# Fitting a minibinder to a charged strand surface

How can a small protein hold on to a surface where charged groups lie beside aromatic and aliphatic ones? Water competes for every salt bridge and hydrogen bond, while nonpolar patches need side chains of matching shape. This site, built mostly from strands and loops, poses both problems. It belongs to a T9SS type A sorting domain-containing protein from Flavobacterium psychrophilum, and the binder is a 63-residue minibinder. Every structure and binding effect described here comes from computation, not measurement.

Target sequence: VTIPNSVTSIGDYAFNSCPSLTTINCYTTTPLVINPNVFGDTNQSACTLNVPAGTEAVYQATEIWQDFSPITGGFLSSNSFAIESALKIYPNPVSEILNIALQEGLQLQKVNFYNTLGQLIKTTNHLETNVSSFAKGNYFVEVITNQGKATKTIIIQ

Starting binder sequence: QSKKKRKKYVVVRKKGERLGRNPMDNPNPSEEEIKEVEDRMREALKDIVPEKDMEFDFEYEEQ

Predicted starting complex, target first:
Amino acid sequence: VTIPNSVTSIGDYAFNSCPSLTTINCYTTTPLVINPNVFGDTNQSACTLNVPAGTEAVYQATEIWQDFSPITGGFLSSNSFAIESALKIYPNPVSEILNIALQEGLQLQKVNFYNTLGQLIKTTNHLETNVSSFAKGNYFVEVITNQGKATKTIIIQ
Amino acid sequence: QSKKKRKKYVVVRKKGERLGRNPMDNPNPSEEEIKEVEDRMREALKDIVPEKDMEFDFEYEEQ
Repeated sequence: VTIPNSVTSIGDYAFNSCPSLTTINCYTTTPLVINPNVFGDTNQSACTLNVPAGTEAVYQATEIWQDFSPITGGFLSSNSFAIESALKIYPNPVSEILNIALQEGLQLQKVNFYNTLGQLIKTTNHLETNVSSFAKGNYFVEVITNQGKATKTIIIQ
Repeated sequence: QSKKKRKKYVVVRKKGERLGRNPMDNPNPSEEEIKEVEDRMREALKDIVPEKDMEFDFEYEEQ
């Protein structure tokens, strides 16, 4: 069963008593608000929920959706907005340690730091970077993961 | 001889995996100062890590 990203609601009992349902591919980046009866008498614990990469934790924390097992970020996304929501770069501003936190399912491949002239200042493969030796100012941080990349602006001070 | 100065960090983990750390400017921070740093880290991560899974601890580095 596939739920496209254009779906804005799911009707009551839409998947009620579906014992053959073993996989749901849900393309919505935010869990739809649904009633418990949508998946009533469906064995959710034996049904895989595939969601967009970076949205696993939101689905795992959302009532009714959380009952699926496993919940996987099986869809690759070329949408940098979706990846940007799936990672946090903090603190901003930063004086010493810049942290990058990824949602479950994302694996860090590379972090690139660029100055405002677009010059590459540092490349690392670590989630923590000591930036205390960087000149103060604005930087672009490009975070490359196994499922896409995002760039955020930080202030070092 | 006194110990070398150490920088104190608040560390956040999920199921033992380190997610990040923030320095403490005060080497002997009050409980309120620690809570402020922890709360900022909690707020930064809340959309991608459930609060119930966040574990806070301390780490030290020599300066």

At the outset, the binder's first two strands face the target's Glu96, Ile97, Asn99, Glu104 and Glu128. Its helix lies against the target's Tyr90 and Lys88 and reaches Ala86, Ala101 and Gln103. Each variant is made from the current lead and compared with it, and all mutations are in the binder.

## 1. Lys8Ala

What happens when Lys8, in the first strand, is shortened to alanine?

Result: The variant ranks worse. Lys8 has no lasting contact with the target, yet with alanine the complex cannot be modelled reliably. The contacts do not explain this, and the starting design stays the lead.

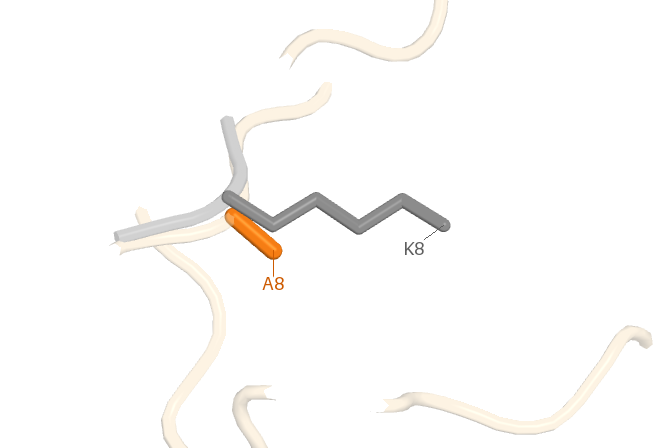
Lys8Ala, with no target residue near enough to draw; close-ups show old side chains in gray, new ones in orange and target residues in blue. The close-ups each come from a single predicted structure, whose polar contacts are dashed; some don't hold up in repeat predictions, and the text doesn't count them.

## 2. Ile48Leu and Phe58Leu

How does the binder respond to leucine at both helix position 48 and third-strand position 58?

Result: Computed binding goes up sharply, and both mutations are carried forward. Leu48 keeps isoleucine's contacts with the target's Ala86, Lys88, Ala101 and Gln103 and adds Leu102. Moving the branch one carbon outward may fit this patch better, although Phe58Leu, which makes no stable target contact, could contribute. Elsewhere, the binder's Tyr9 stops resting against Glu96, and its Arg21 leaves Ile97.

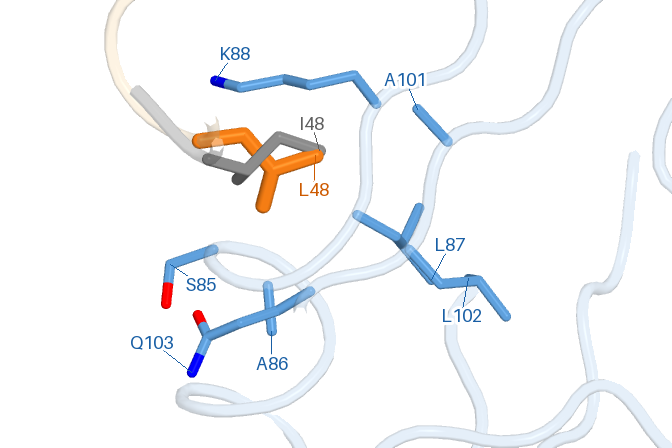
Ile48Leu among the target's Ala86, Lys88, Ala101, Leu102 and Gln103.

## 3. Met41His

What does histidine do in place of the helix's Met41?

Result: The ranking is essentially unchanged, so the lead stays. Methionine lies against the target's Tyr90; histidine does too, and adds a hydrogen bond to it. The binder's Arg21 regains Ile97 while its Leu48 loses Leu102. The new bond may only repay the cost of taking a polar ring out of water.

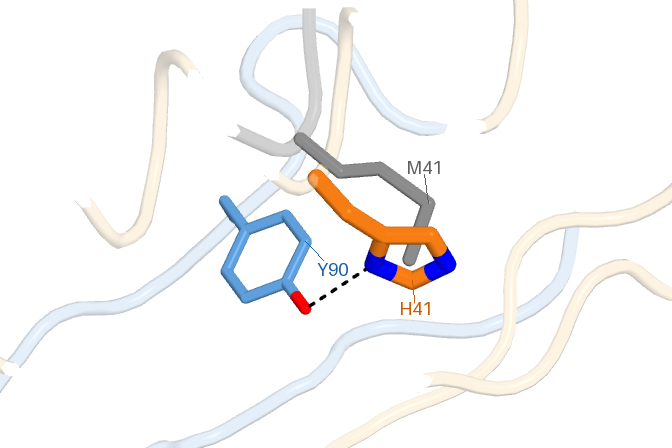
Met41His beside the target's Tyr90.

## 4. Asp47His

And if histidine replaces Asp47, further along the helix?

Result: This variant underperforms in silico and is dropped. In the current lead, Asp47 only grazes the target's Lys88, and histidine holds no contact at all. Even a loosely placed negative charge may help beside that lysine.

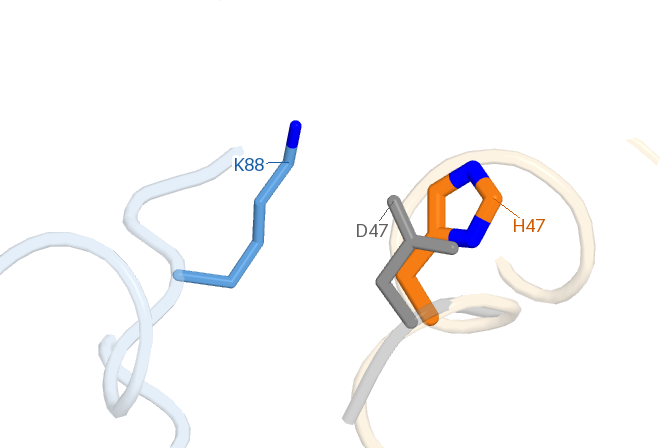
Asp47His near the target's Lys88.

## 5. Tyr9Trp and Pro23Ala

What follows from enlarging Tyr9 in the first strand while trimming Pro23 in the second?

Result: The pair is predicted to diminish binding and is not kept. Tyr9 hydrogen-bonds to the target's Glu96, whereas tryptophan lies against Ile97 instead. Pro23 rests on Glu96, which alanine hardly reaches. Both mutations loosen contact with the same glutamate, so either could be responsible.

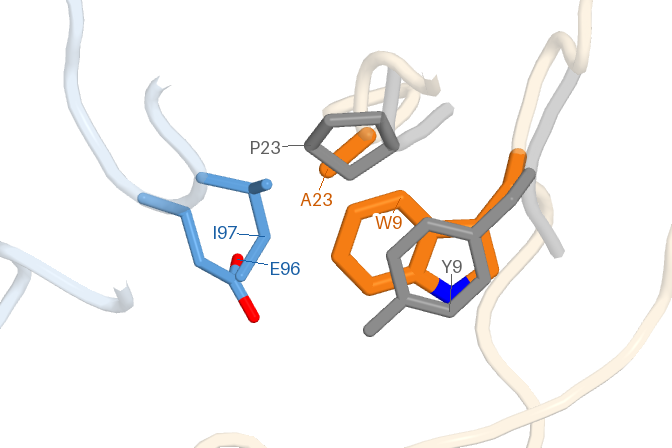
Tyr9Trp and Pro23Ala with the target's Glu96 and Ile97.

## 6. Lys4Arg

Does it matter whether loop position 4 carries lysine or arginine?

Result: Computed binding holds about level, and the lead is unchanged. Neither side chain engages the target. The binder's Tyr9 loses its hydrogen bond to Glu96 in this model, which suggests that this bond alone is not decisive.

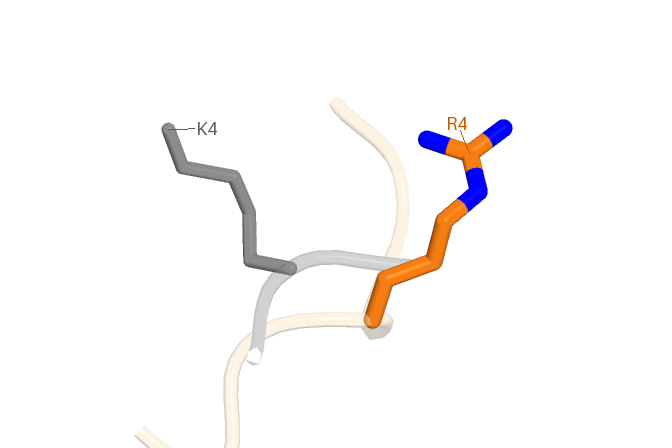
Lys4Arg, with no target residue close enough to draw.

## 7. Lys7His, Tyr9Ser and Arg18Asn

How do three shorter polar side chains fare across the first two strands?

Result: The variant ranks worse and is set aside. His7 merely brushes the target's Glu96, where lysine forms a salt bridge, and Ser9 lacks tyrosine's hydrogen bond to it. Asn18 reduces a salt bridge with the target's Glu128 to a hydrogen bond. The binder's Asn22 also releases Asn99, though its Arg21 regains Ile97. Weaker pairing with the glutamates is a plausible cause.

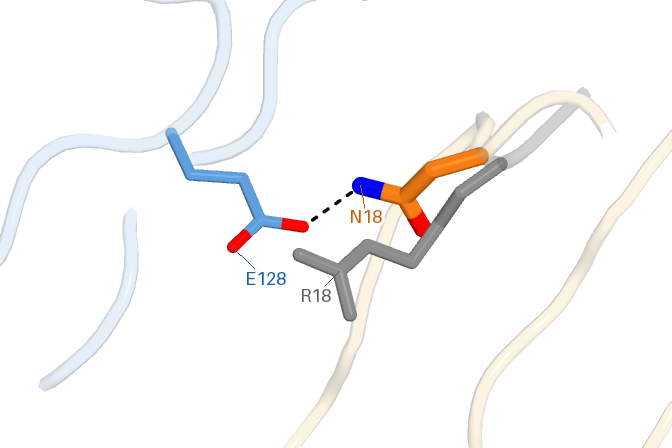
Arg18Asn beside the target's Glu128.

## 8. Arg21Leu, Pro23Tyr and Asp47Glu

What if the second strand takes leucine at 21 and tyrosine at 23, and the helix takes glutamate at 47?

Result: Computed binding goes down steeply, and nothing is retained. In the lead, Arg21 bonds through its backbone to the target's Asn99 and both lies along and pairs with Glu128, while Pro23 meets Glu96 and Asp47 skims Lys88. The variant has no dependable placement. Leucine cannot pair with a carboxylate and tyrosine may crowd its site, but these effects cannot be separated.

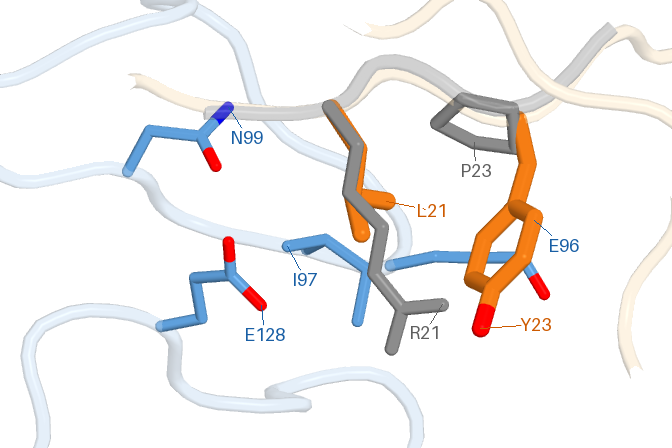
Arg21Leu and Pro23Tyr with the target's Glu96, Ile97, Asn99 and Glu128.

## 9. Pro23Leu and Asp47Glu

How does Asp47Glu do when partnered with leucine at 23?

Result: The combination underperforms in silico, leaving the lead in place. Leu23 still meets the target's Glu96, and the longer Glu47 lies against Lys88 and forms a salt bridge with it. The binder's Leu48 trades Leu102 for Leu87. These contacts offer no clear reason for the decline; losing proline's backbone restraint is one possibility.

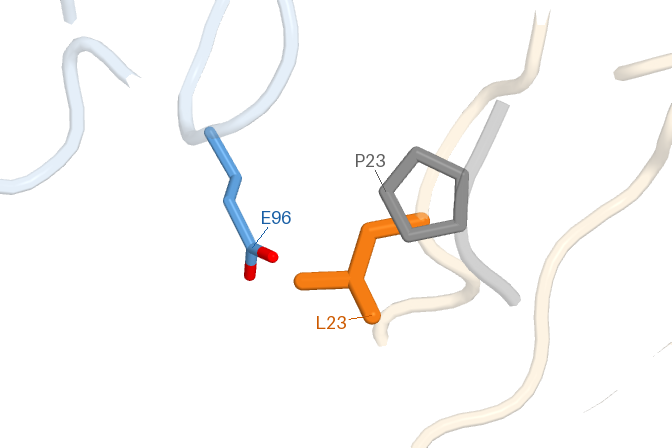
Pro23Leu next to the target's Glu96.

## 10. Arg21Lys and Leu45His

What comes of lysine at strand position 21 together with histidine at helix position 45?

Result: The variant ranks far worse and is discarded. Lys21 keeps the backbone bond to the target's Asn99 and still lies along Glu128, but loses the salt bridge. Leu45 sits against the target's Lys88 and Tyr90; histidine gives up Lys88, hydrogen-bonds to Tyr90 and touches Ala101. Small gains at the binder's Tyr9, Arg18 and Leu48 do not compensate. Lysine's shorter reach, a polar ring in a nonpolar seat, or both may be costly.

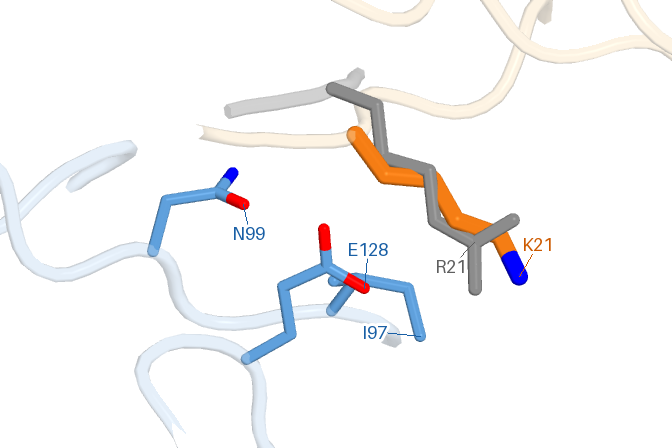
Arg21Lys with the target's Ile97, Asn99 and Glu128.

## 11. Val12Ala, Arg18Lys and Met41His

What happens when Met41His returns alongside Val12Ala and Arg18Lys in the strands?

Result: The trio outperforms the current lead in silico, and all three are carried forward. His41 again adds a hydrogen bond to the target's Tyr90. Ala12 loses valine's faint contact with that ring, Lys18 only skims Glu128 where arginine forms a salt bridge, and the binder's Lys14 loses its bridge to Glu104. These losses hardly explain a gain. Since Met41His alone makes little difference, the benefit probably involves the other mutations or the combination.

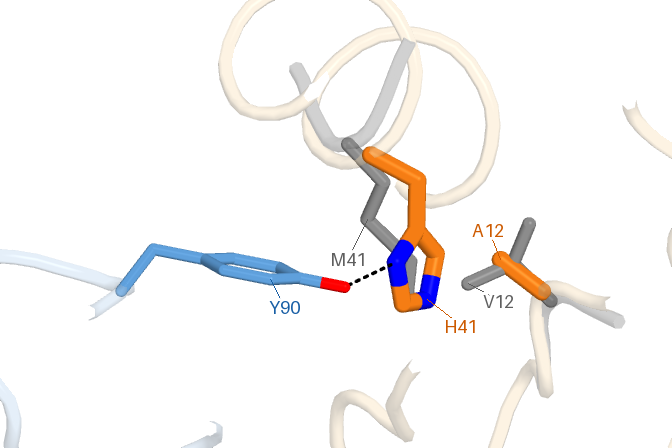
Met41His and Val12Ala around the target's Tyr90.

## 12. Tyr9Pro, Arg21Lys and Ala44Leu

How does the design take proline at 9, lysine at 21 and leucine at helix position 44?

Result: Computed binding drops a long way, and the lead stands. Before mutation, Tyr9 engages the target's Glu96, Arg21 holds Asn99 and Glu128, and Ala44 sits against Tyr90; afterward, the binder's position is uncertain. Proline may disrupt the strand, lysine may again miss the salt bridge, and leucine may crowd Tyr90.

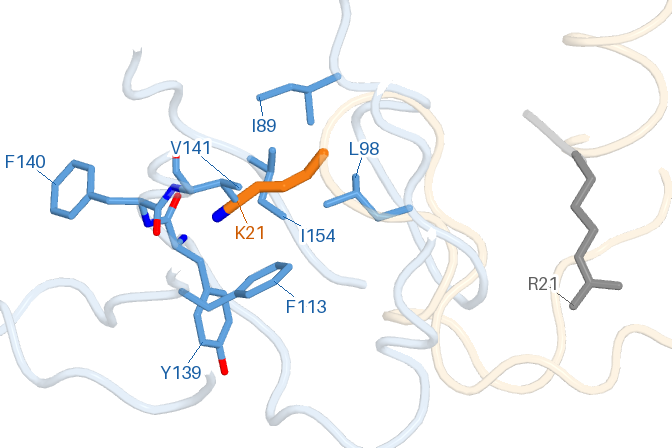
Arg21Lys, with the variant laid onto the earlier design's pose and target residues including Ile89, Leu98, Phe113 and Tyr139 drawn.

## 13. Tyr9His and Leu48Tyr

What about histidine at strand position 9 with tyrosine at helix position 48?

Result: These mutations are predicted to diminish binding greatly, and neither is kept. Tyr9 bonds to and rests against the target's Glu96, while Leu48 fills the patch around Ala86 and Ala101. The variant yields no trustworthy complex. Histidine may fall short of the glutamate, and tyrosine may be too bulky for the patch.

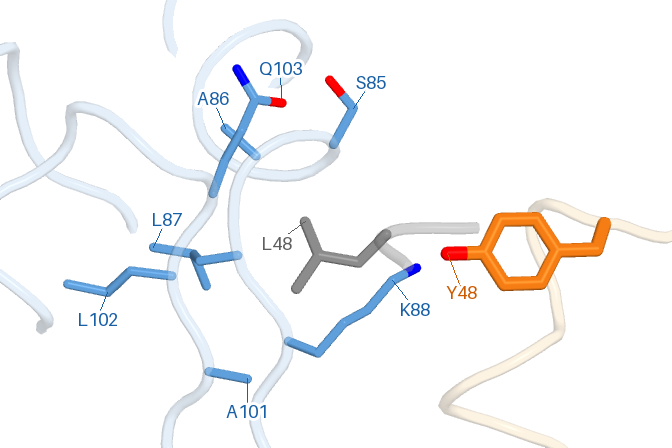
Leu48Tyr laid onto the earlier design's pose, among the target's Ala86, Lys88, Ala101 and Gln103.

## 14. Asn22Met

What is the effect of exchanging the second strand's polar Asn22 for methionine?

Result: The mutation is predicted to boost binding and joins the lead. Asparagine hydrogen-bonds to the target's Asn99, whereas methionine settles against Tyr90 and Pro91. As the only change, it earns the credit: covering those rings with a flexible nonpolar chain appears worth more than a hydrogen bond that water can replace.

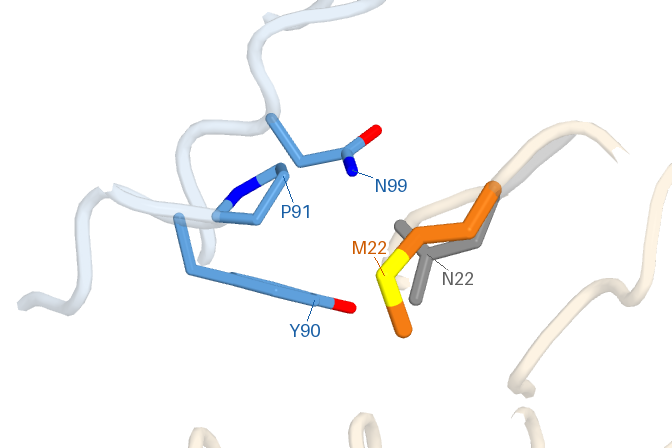
Asn22Met with the target's Tyr90, Pro91 and Asn99.

## 15. Leu19Ala, Arg21Tyr and Leu48Phe

Where do alanine at strand position 19 and aromatic rings at 21 and 48 take the design?

Result: It ranks much worse, and the lead is retained. Leu19 lightly touches the target's Tyr90, Asn99, Ile100 and Ala101, Arg21 pairs with Glu128, and Leu48 occupies its patch beside Ala86. No convincing bound arrangement emerges for the variant. Lost charge at 21 and excess bulk at 48 would fit earlier variants, though shrinking Leu19 may also matter.

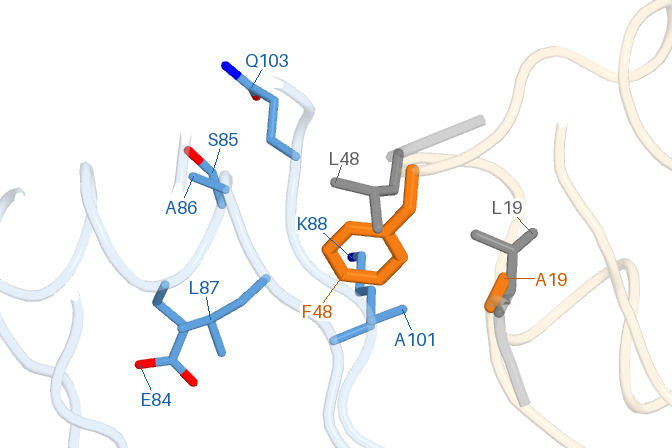
Leu48Phe and Leu19Ala laid onto the earlier design's pose, near the target's Ala86, Lys88, Ala101 and Gln103.

## 16. Asp53Glu

What does lengthening the loop residue Asp53 to glutamate do?

Result: Computed binding scarcely moves, so Asp53 stays. The charge is preserved, and neither residue holds a contact with the target.

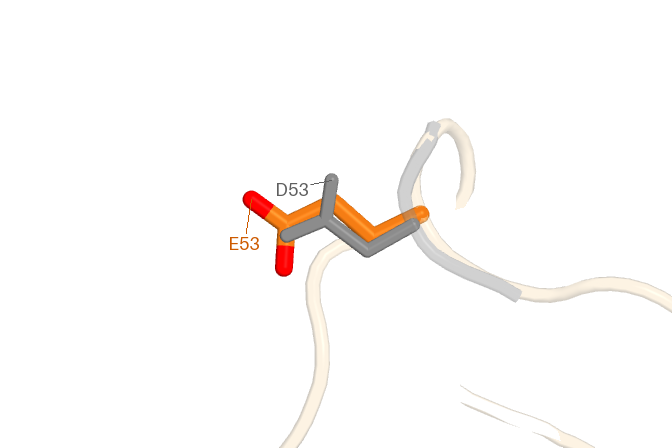
Asp53Glu, with no target residue within drawing range.

## 17. Lys7Tyr and Leu45Thr

How do tyrosine at strand position 7 and threonine at helix position 45 work together?

Result: The variant underperforms badly in silico and is not adopted. Tyr7 forfeits lysine's salt bridge with the target's Glu96. The smaller Thr45 keeps Tyr90 but no longer reaches Lys88. The binder's Lys18 gains a bridge to Glu128, apparently too little to offset the losses, and either mutation could dominate.

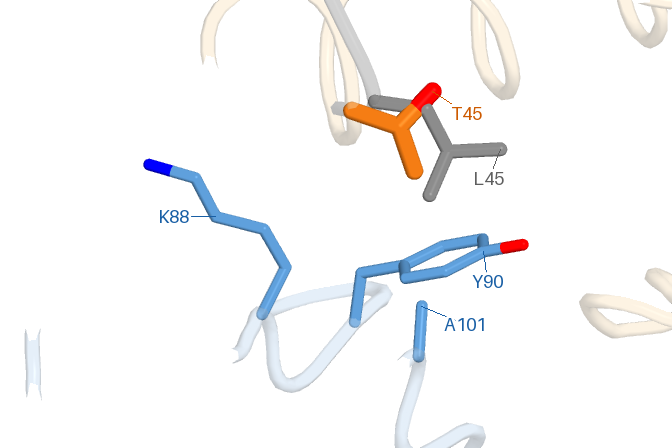
Leu45Thr with the target's Lys88, Tyr90 and Ala101.

## 18. Glu62Asp

What does shortening Glu62 to aspartate do in the third strand?

Result: The variant ranks about the same, and Glu62 is kept. Neither acid has a persistent target contact, consistent with the lack of effect.

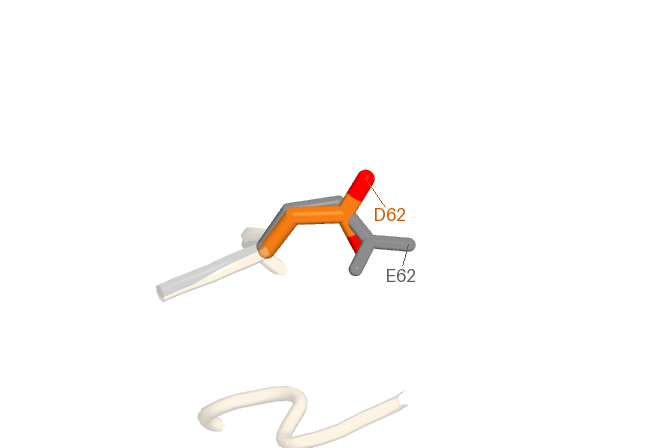
Glu62Asp, with no target residue near enough to show.

## What this target wants from a binder

The best design overall is variant 14, which carries Val12Ala, Arg18Lys, Asn22Met, Met41His, Ile48Leu and Phe58Leu. It ranks far better than the start, and its interface is predicted with confidence.

Final binder sequence: QSKKKRKKYVVARKKGEKLGRMPMDNPNPSEEEIKEVEDRHREALKDLVPEKDMEFDLEYEEQ

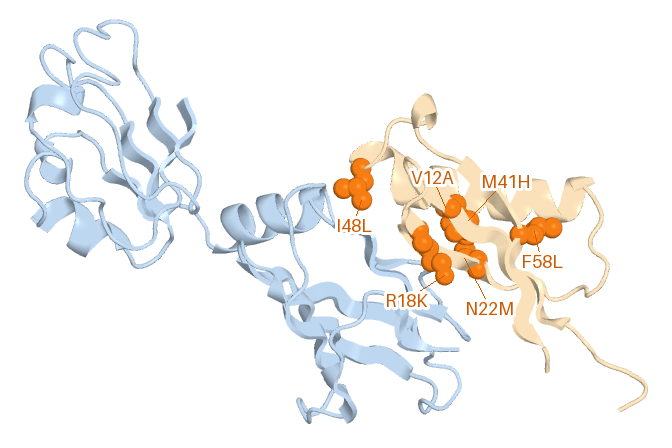
The final complex, with the target in pale blue, the binder in pale orange and side chains that differ from the start as orange spheres.

The predictions favor close, largely nonpolar cover for the target's Tyr90, supplied by the binder's Met22, Ala44 and Leu45, with histidine or methionine at 41. Met22, which also reaches Pro91, is the only gain traced to a single mutation. The patch around the target's Ala86, Lys88, Ala101, Leu102 and Gln103 appears to suit leucine at binder position 48.

They also favor specific charge pairs: the binder's Lys7 with Glu96, flanked by Tyr9 and Pro23; Arg21 with Glu128, its backbone bonded to Asn99; and Asp47 with Lys88. Salt bridges from binder positions 14 and 18 seem dispensable, and conservative swaps at 4, 53 and 62 change little.

The predictions argue against alanine at 8 and histidine at 47, each tested alone. With less certainty, because these mutations come in combinations, they discourage aromatic rings at 48, polar residues at 45, and replacing Lys7, Tyr9, Pro23 or Arg21, the last even with lysine.